A tyrosine at the end of a short helix stands out in this site on a PAS domain-containing protein from Geovibrionaceae. It leads into a glycine- and proline-bearing loop, with methionines and acidic residues nearby. The binder is an antibody Fv. Structures and binding effects alike are computed judgments of a modelled interface, not measurements.

Target: METAVQKTREEVVEAFRMMWGTYPAPVMLITYKHEIVAVNELCASYGTPLGVKCSSLGEAGSHSHCVAAEARRSGKPARKVCYVPSMDMVYDGYWIPVEGEYMIHFGNDITEHVDAERYKNLR

Starting design: VH: QVQLQQSAAELARPGASVKMSCKASGYTFTEYKIHWVKQRPGQGLEWIGYIKPSNGDTEYNQNFKDKTTLTADKSSSTAYMQLNSLTSEDSAVYYCARGFKEEILGYWGQGTLVTVSA VL: DIVLTQSPASLAVSLGQRATISCRASESNRALRFGSKNWFQQTPGQPPKLLIYGTSHLQSGVPARFSGSGSGTDFSLNIHPMEEDDTAMYFCQQILLARQTFGGGTKLEIK

Folding the sequences together gives this model.
Amino acid sequence: METAVQKTREEVVEAFRMMWGTYPAPVMLITYKHEIVAVNELCASYGTPLGVKCSSLGEAGSHSHCVAAEARRSGKPARKVCYVPSMDMVYDGYWIPVEGEYMIHFGNDITEHVDAERYKNLR
Amino acid sequence: QVQLQQSAAELARPGASVKMSCKASGYTFTEYKIHWVKQRPGQGLEWIGYIKPSNGDTEYNQNFKDKTTLTADKSSSTAYMQLNSLTSEDSAVYYCARGFKEEILGYWGQGTLVTVSA
Amino acid sequence: DIVLTQSPASLAVSLGQRATISCRASESNRALRFGSKNWFQQTPGQPPKLLIYGTSHLQSGVPARFSGSGSGTDFSLNIHPMEEDDTAMYFCQQILLARQTFGGGTKLEIK
């Protein structure tokens, strides 16, 4: 008989909040269809809506689909550093698959940590 | 059926204080912040601040930091706002509001009218 | 601090035509990508009513003639076709670090 039990959405959300709740950057728990299931405290403070696709959140959302799809297909973390023109920002984004067909998505603003040559090339 | 029921209109003199209430029902009171918003007659909306009922933590718009005090009573599921040292500029409708999908203000009380007159 | 500049302050639109209201957030806030951009309707004597959240998502019970869009620091509300019940004040709003910033409002009425 099969002994493995998939975690419920509630169990995954509880684990996410325990591990990521106070992380000092916006963090989202999303489904493999990119629906936002939970957000950490900082991300909530931006009014990030639950139950919508993360790709629907402003200009930069469309670029995340390719990288998120890579993480989903491989079952392994994916990372991409990209330039966000509307913000004049260099964004270091992560997509981390977790149990139950969920993904942790976050990123850091690293604009002040890239040298001038890299900044020029990312633009 | 989230509901925010606010206390009745207040009539006060300059220099006095008033304390209004916002009674929450239809949800777990300690799970959501209560925000407060001011609207003078015929004018726009001005955010005052919020309180976290779970622990009493507050955040204020700088313009209201010395004017207002936000509190909450978990046992009655009621948030309170006190306005101090009233002037005619404090005459307004005051709303309480709760988040919908986190901090997006989707649930509003009916408002409490405060009238300050000599 | 976020400053929201909402325009126009007043707008008259014929029945059945398109109404467009614009909002621009100050450029000093790099976190604006993450801050939810919302629209509220307010009729006299009533509290504000949420119409649009997260730039383009309709609140439950809001007619499909309302839509929202935006890019960067600019976002807009569209109403098409304009109906008599749409006469109201409209406020744009943005959230940052739980703080709620409102635009100055637009009075929308039938021409």
């Amino acid at each position: 008989m099969e002994t493995a039990v998939q975690k419920t959405r509630e169990e995954v959300v509880e684990a996410f909040r325990m591990m990521w709740g106070t992380y000092p950057a916006p963090v989202m728990l999303i489904t493999y269809k990119h629906e936002i299931v939970a957000v950490n405290e900082l991300c909530a403070s931006y009014g990030t809506p639950l139950g919508v696709k993360c790709s629907s959140l402003g200009e930069a959302g469309s670029h995340s689909h390719c990288v998120a799809a890579e993480a989903r297909r491989s079952g392994k973390p994916a990372r991409k550093v990209c330039y966000v023109p509307s913000m004049d920002m260099v964004y270091d984004g992560y997509w981390i698959p977790v149990e139950g067909e969920y993904m942790i998505h976050f990123g850091n603003d690293i604009t002040e940590h890239v040298d001038a040559e890299r900044y020029k090339n990312l633009r | 059926q989230v509901q925010l029921q606010q206390s009745a209109a207040e009539l006060a003199r300059p220099g006095a204080s008033v304390k209004m209430s916002c009674k929450a029902s239809g949800y777990t009171f300690t799970e959501y912040k209560i925000h407060w918003v001011k609207q003078r007659p015929g004018q726009g909306l001005e955010w005052i601040g919020y309180i976290k009922p779970s622990n009493g933590d507050t955040e204020y718009n700088q313009n209201f930091k010395d004017k207002t005090t936000l509190t909450a009573d978990k046992s009655s599921s009621t948030a309170y706002m006190q306005l101090n040292s009233l002037t005619s500029e404090d005459s307004a409708v005051y709303y309480c509001a709760r988040g919908f999908k986190e901090e997006i203000l989707g649930y509003w009380g009916q408002g409490t009218l405060v009238t300050v007159s000599a | 601090d976020i400053v929201l500049t909402q325009s126009p302050a007043s707008l008259a639109v014929s029945l059945g035509q398109r109404a467009t209201i614009s909002c621009r957030a100050s450029e000093s806030n790099r976190a604006l990508r993450f801050g939810s951009k919302n629209w509220f309707q307010q009729t006299p004597g009533q509290p504000p009513k949420l119409l649009i959240y997260g730039t383009s998502h309709l609140q439950s019970g809001v007619p499909a003639r309302f839509s929202g869009s935006g890019s960067g620091t600019d976002f807009s509300l569209n109403i098409h076709p304009m109906e008599e019940d749409d006469t109201a004040m409209y406020f744009c709003q943005q959230i940052l670090l739980a703080r709620q910033t409102f635009g100055g409002g637009t009075k929308l009425e039938i021409k």

Numbering is sequential along each chain. H: and L: mark the antibody's heavy and light chains, and unprefixed residues are the target's. At the start, CDR-L1 and CDR-L3 surround Tyr46, CDR-H3 lies along Pro49 and Leu50, and CDR-L2 reaches Val52 and Ser56.

The first design combines L:I95R and L:L97V in CDR-L3. L:Ile95 packs against Tyr46 and Gly47, while L:Leu97 rests on Tyr46 and shares a backbone hydrogen bond with Ser45. Predicted affinity falls sharply, and the antibody has no reliable placement. Arginine may fit poorly in a nonpolar spot, but the two effects cannot be separated.

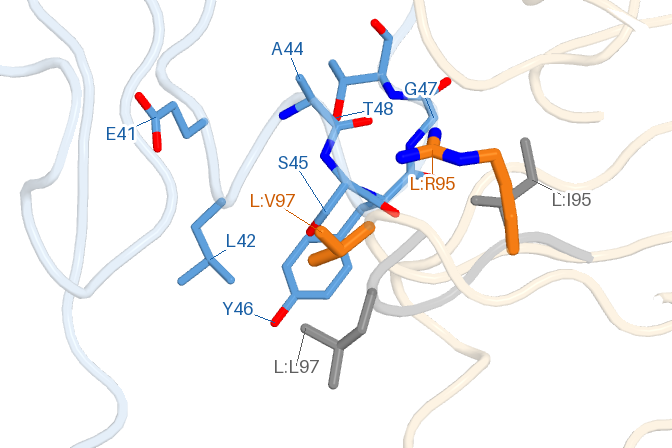
L:I95R and L:L97V laid onto the earlier pose near Ser45, Tyr46 and Gly47, with old side chains gray, new ones orange and target residues blue. These views use one predicted model apiece and draw its polar contacts as dashes; some don't hold up in repeat predictions, and the text doesn't count them.

Returning to the starting design, L:L96G removes another CDR-L3 side chain that leans on Tyr46. The result is a large predicted loss, with the binding geometry left uncertain. Glycine offers the ring no side chain to pack against and probably loosens the loop.

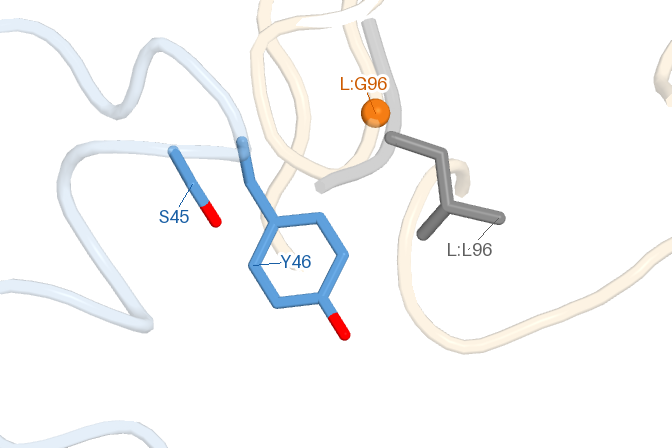
L:L96G beside Ser45 and Tyr46.

L:G35K puts lysine in CDR-L1, where the glycine only grazes Tyr46. This is predicted to destabilize the complex severely, and no dependable pose emerges. There may be no room for a side chain, or the loop may need glycine's backbone freedom.

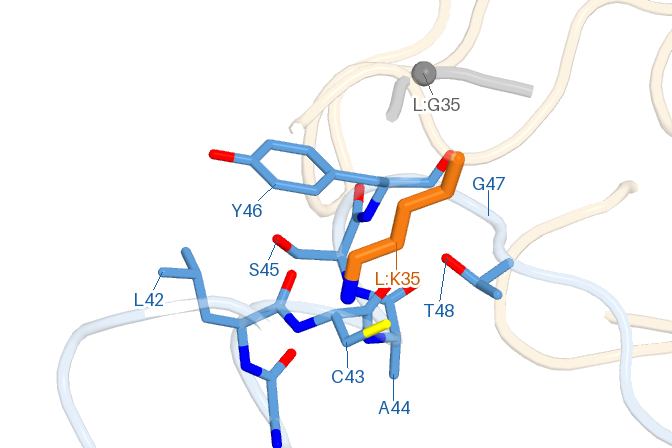
L:G35K overlaid on the earlier pose, near Ser45, Tyr46 and Gly47.

With L:L96F, the leucine against Tyr46 becomes aromatic. Predicted affinity rises substantially, and this becomes the working design. Phenylalanine keeps the same partner, while H:Glu102 loses its contact with Ala44 and H:Ile104 its contact with Gly47. A broad ring plausibly covers the tyrosine better than leucine does.

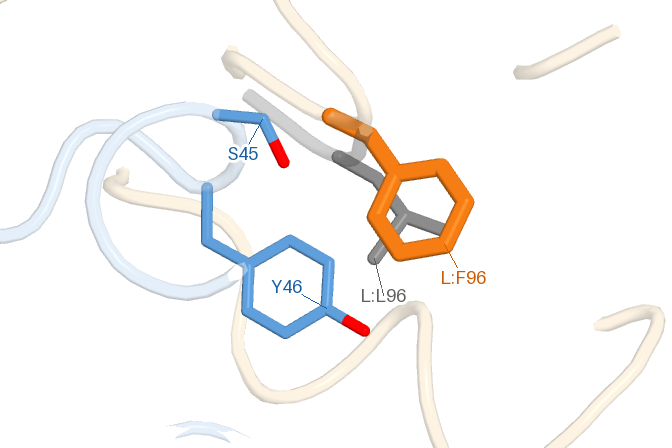
L:L96F next to Ser45 and Tyr46.

In CDR-L2, L:S56L replaces a serine that just brushes the target's own Ser56. Predicted affinity holds about level, so the serine stays. Leucine is equally marginal there, though H:Glu102 regains Ala44. Added nonpolar surface seems to find little to cover at this edge.

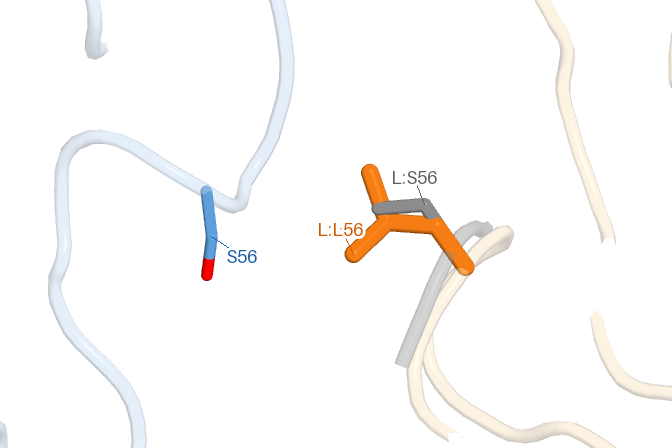
L:S56L near the target's Ser56.

L:I95S makes the residue against Tyr46 and Gly47 small and polar. A large predicted loss follows, with no well-defined complex, and the change is dropped. Together with the earlier arginine design, this suggests that the position needs nonpolar bulk.

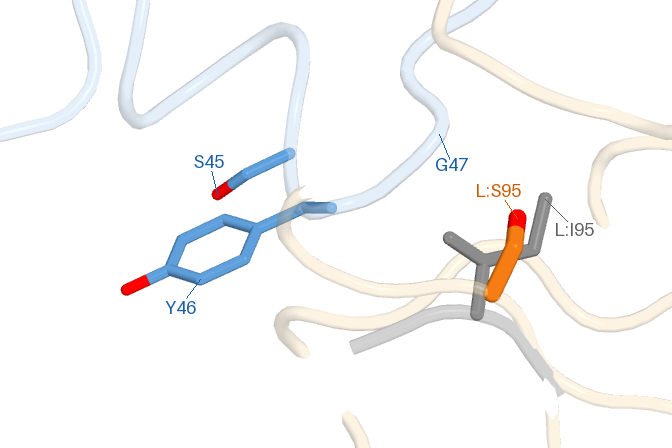
L:I95S superimposed on the earlier pose, with Ser45, Tyr46 and Gly47.

L:L97I swaps isomers at the residue that packs on Tyr46 and bonds to the Ser45 backbone. Predicted affinity falls, and leucine is retained. Both interactions survive, and L:Ser71 even gains a hydrogen bond to Glu59, so the contacts do not explain the loss. Branching next to the backbone may be awkward here.

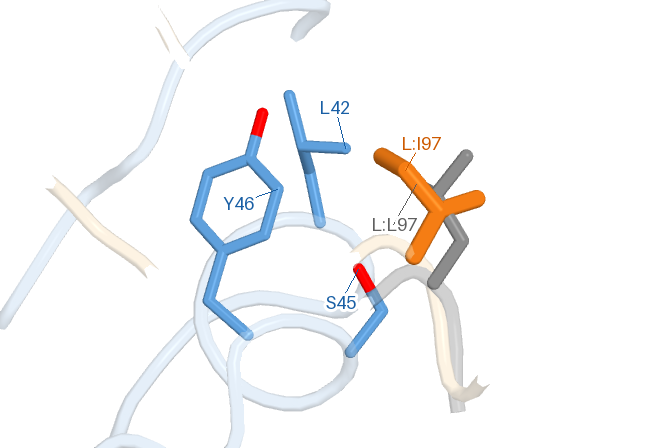
L:L97I with Leu42, Ser45 and Tyr46.

L:R30L changes a CDR-L1 arginine that lies across Met87, Met89 and Thr111 and forms a salt bridge with Asp109. It is predicted to destabilize the complex strongly and is discarded. Leucine makes no lasting contact with the target, although CDR-H3 recovers Ala44 and Gly47. Despite the methionines, this patch appears to need arginine's reach and charge.

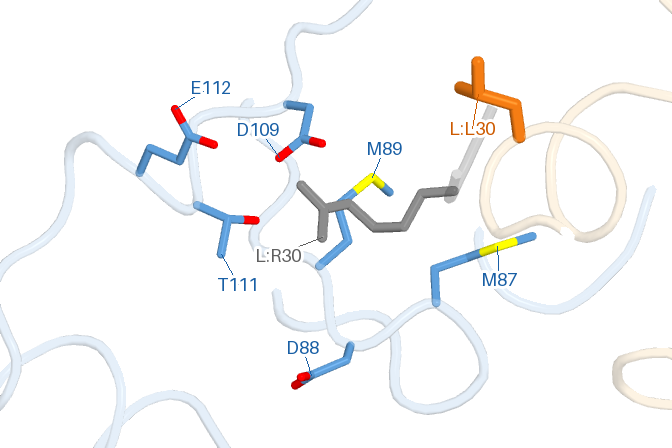
L:R30L facing Met87, Met89, Asp109 and Thr111.

L:R30E reverses the charge of that same partner of Asp109. The predicted loss is large, and the antibody cannot be placed with confidence. A carboxylate would forfeit the salt bridge and probably be repelled by Asp109 and nearby Glu112. Arginine stays.

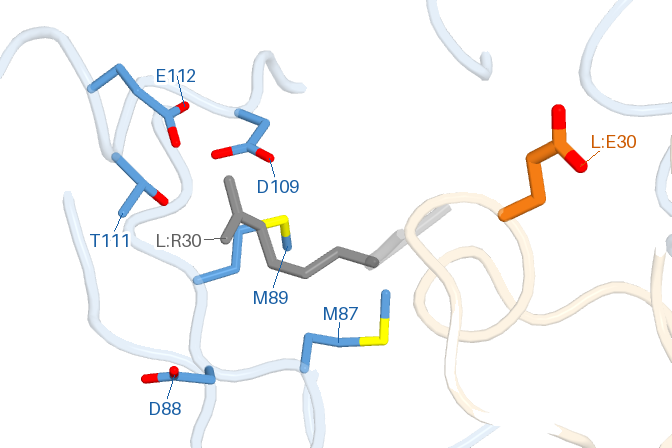
L:R30E set onto the earlier pose, near Met89, Asp109 and Glu112.

L:F96V exchanges the ring on Tyr46 for a short, branched side chain. Predicted affinity drops, so phenylalanine remains. Valine still touches Tyr46, and CDR-H3 again picks up Ala44 and Gly47. Phenylalanine now leads valine and leucine, and glycine trails leucine, which suggests that nonpolar area against the tyrosine matters.

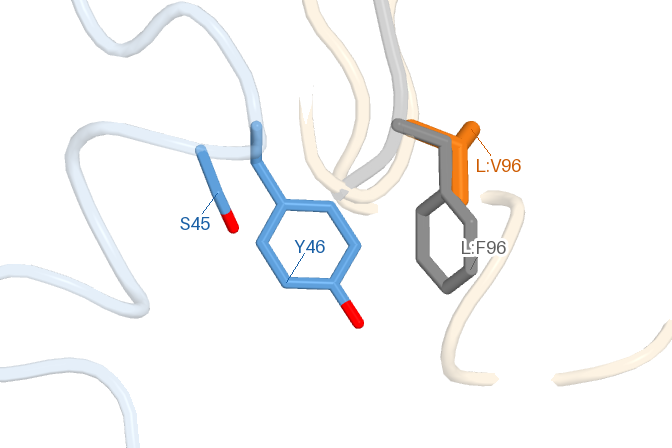
L:F96V alongside Ser45 and Tyr46.

L:H57N alters a CDR-L2 histidine that packs on Val52 and hydrogen-bonds to Ser56. It brings a predicted gain and joins the working design. Asparagine keeps both interactions, and its neighbours engage too: L:Thr55 packs on Leu57 and bonds to its backbone, while L:Ser56 bonds to the backbone of the target's Ser56. The smaller amide may let the loop settle closer.

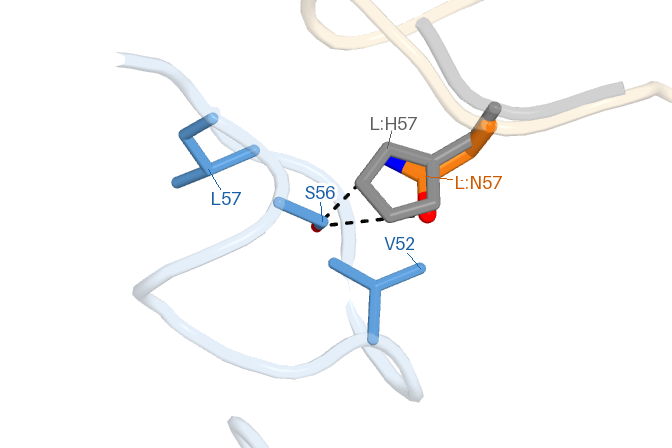
L:H57N with the target's Val52, Ser56 and Leu57.

The next design pairs L:G35R with L:S36T. L:Gly35 lies at the fringe of Tyr46, while L:Ser36 packs on Gly47 and hydrogen-bonds to the backbones of Tyr46 and Gly47. Predicted affinity falls steeply, no trustworthy pose remains, and neither change is kept. The earlier lysine makes a long side chain at L:35 a plausible cause, but threonine's share is unknown.

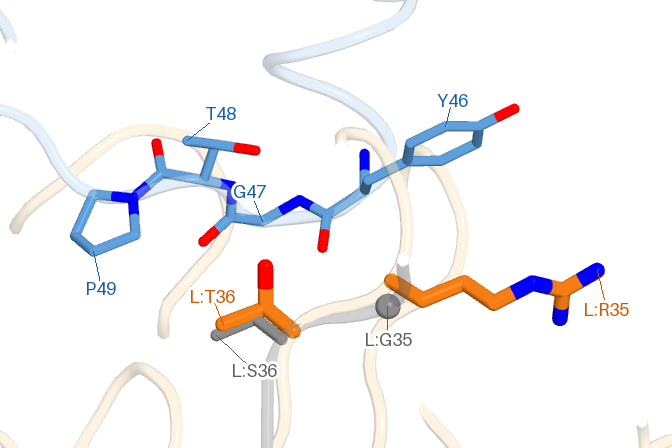
L:G35R and L:S36T laid over the earlier pose, beside Tyr46, Gly47 and Pro49.

L:L97Y tries a ring in place of the leucine touching Ser45 and Tyr46. Predicted affinity is essentially unchanged, and the working design keeps leucine. Tyrosine preserves the backbone bond and the packing, and also reaches Leu42. Bulk seems tolerated, consistent with branching being isoleucine's difficulty, but the extra contact brings no evident benefit.

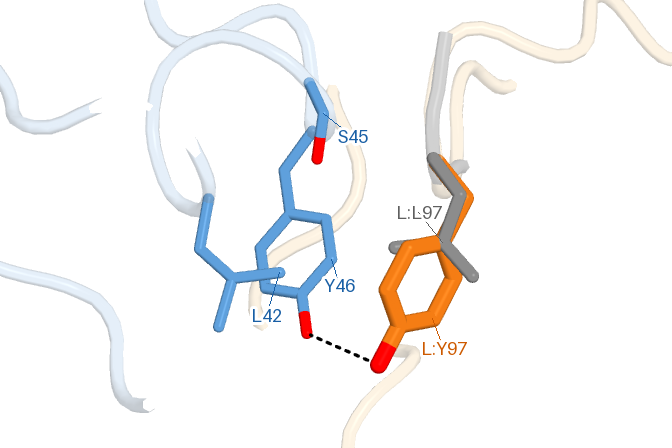
L:L97Y near Leu42, Ser45 and Tyr46.

In CDR-H3, H:I104V shortens a residue resting on Pro49. There is no clear predicted gain or loss, and isoleucine stays. Valine leaves Pro49 and only skims Gly47, and H:Lys101 loses its hydrogen bond to the Leu50 backbone. These contacts may contribute little.

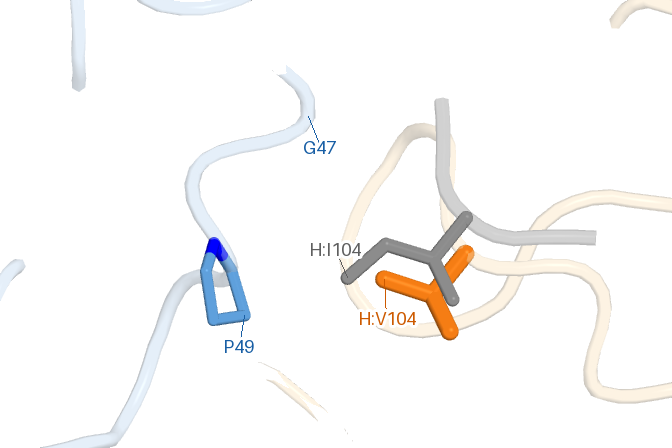
H:I104V beside Gly47 and Pro49.

H:K101N and L:A98S come together. H:Lys101 packs on Pro49 and hydrogen-bonds to the Leu50 backbone, while L:Ala98 pairs backbones with Ser45. The combination is predicted to stabilize the complex, and both changes are kept. Asparagine retains the lysine's contacts and adds packing on Leu50, and serine preserves the bond to Ser45. A compact amide may fit this uncharged stretch better, but neither change can be credited alone.

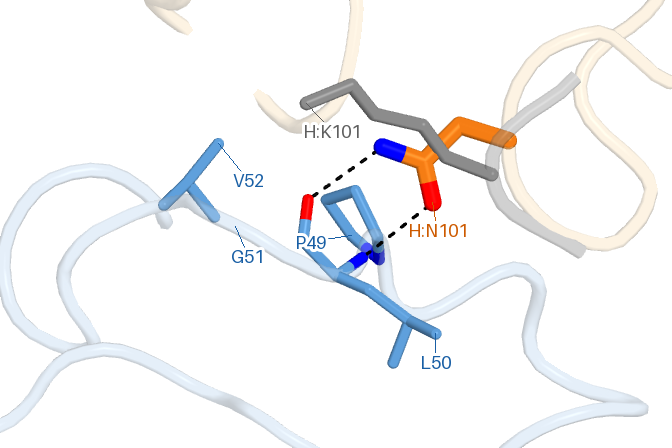
H:K101N by Pro49, Leu50 and Val52.

The best design overall carries L:L96F, L:H57N, H:K101N and L:A98S. Its predicted affinity is far above that of the start, and its interface is modelled with confidence.

Final design: VH: QVQLQQSAAELARPGASVKMSCKASGYTFTEYKIHWVKQRPGQGLEWIGYIKPSNGDTEYNQNFKDKTTLTADKSSSTAYMQLNSLTSEDSAVYYCARGFNEEILGYWGQGTLVTVSA VL: DIVLTQSPASLAVSLGQRATISCRASESNRALRFGSKNWFQQTPGQPPKLLIYGTSNLQSGVPARFSGSGSGTDFSLNIHPMEEDDTAMYFCQQIFLSRQTFGGGTKLEIK

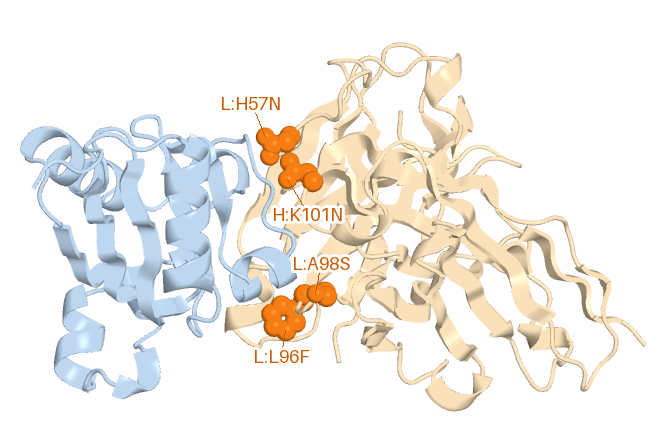
The whole final complex, with the target pale blue, the binder pale orange and side chains that differ from the start as orange spheres.

The predictions favor a binder that encloses Tyr46 in nonpolar side chains: isoleucine at L:95, phenylalanine at L:96, and leucine or tyrosine at L:97. Around these, L:Ser36, L:Leu97 and L:Ser98 hydrogen-bond to the target backbone from Ser45 to Gly47. Arginine at L:30 supplies a separate anchor, with its long chain on Met89 and Thr111 and its charge paired with Asp109 and, in the final design, Glu112. At the edges, the predictions favor a compact polar asparagine at L:57 against Val52 and Ser56. They also favor asparagine at H:101 along Pro49 and Leu50, though only as tested with serine at L:98.

They disfavor replacing L:Gly35 with a long basic residue, shrinking L:96, making L:95 polar, putting isoleucine at L:97, and removing or reversing the charge at L:30. Extra bulk at L:56 or L:97 brings no predicted gain, so an added contact is not by itself a sign of a better design.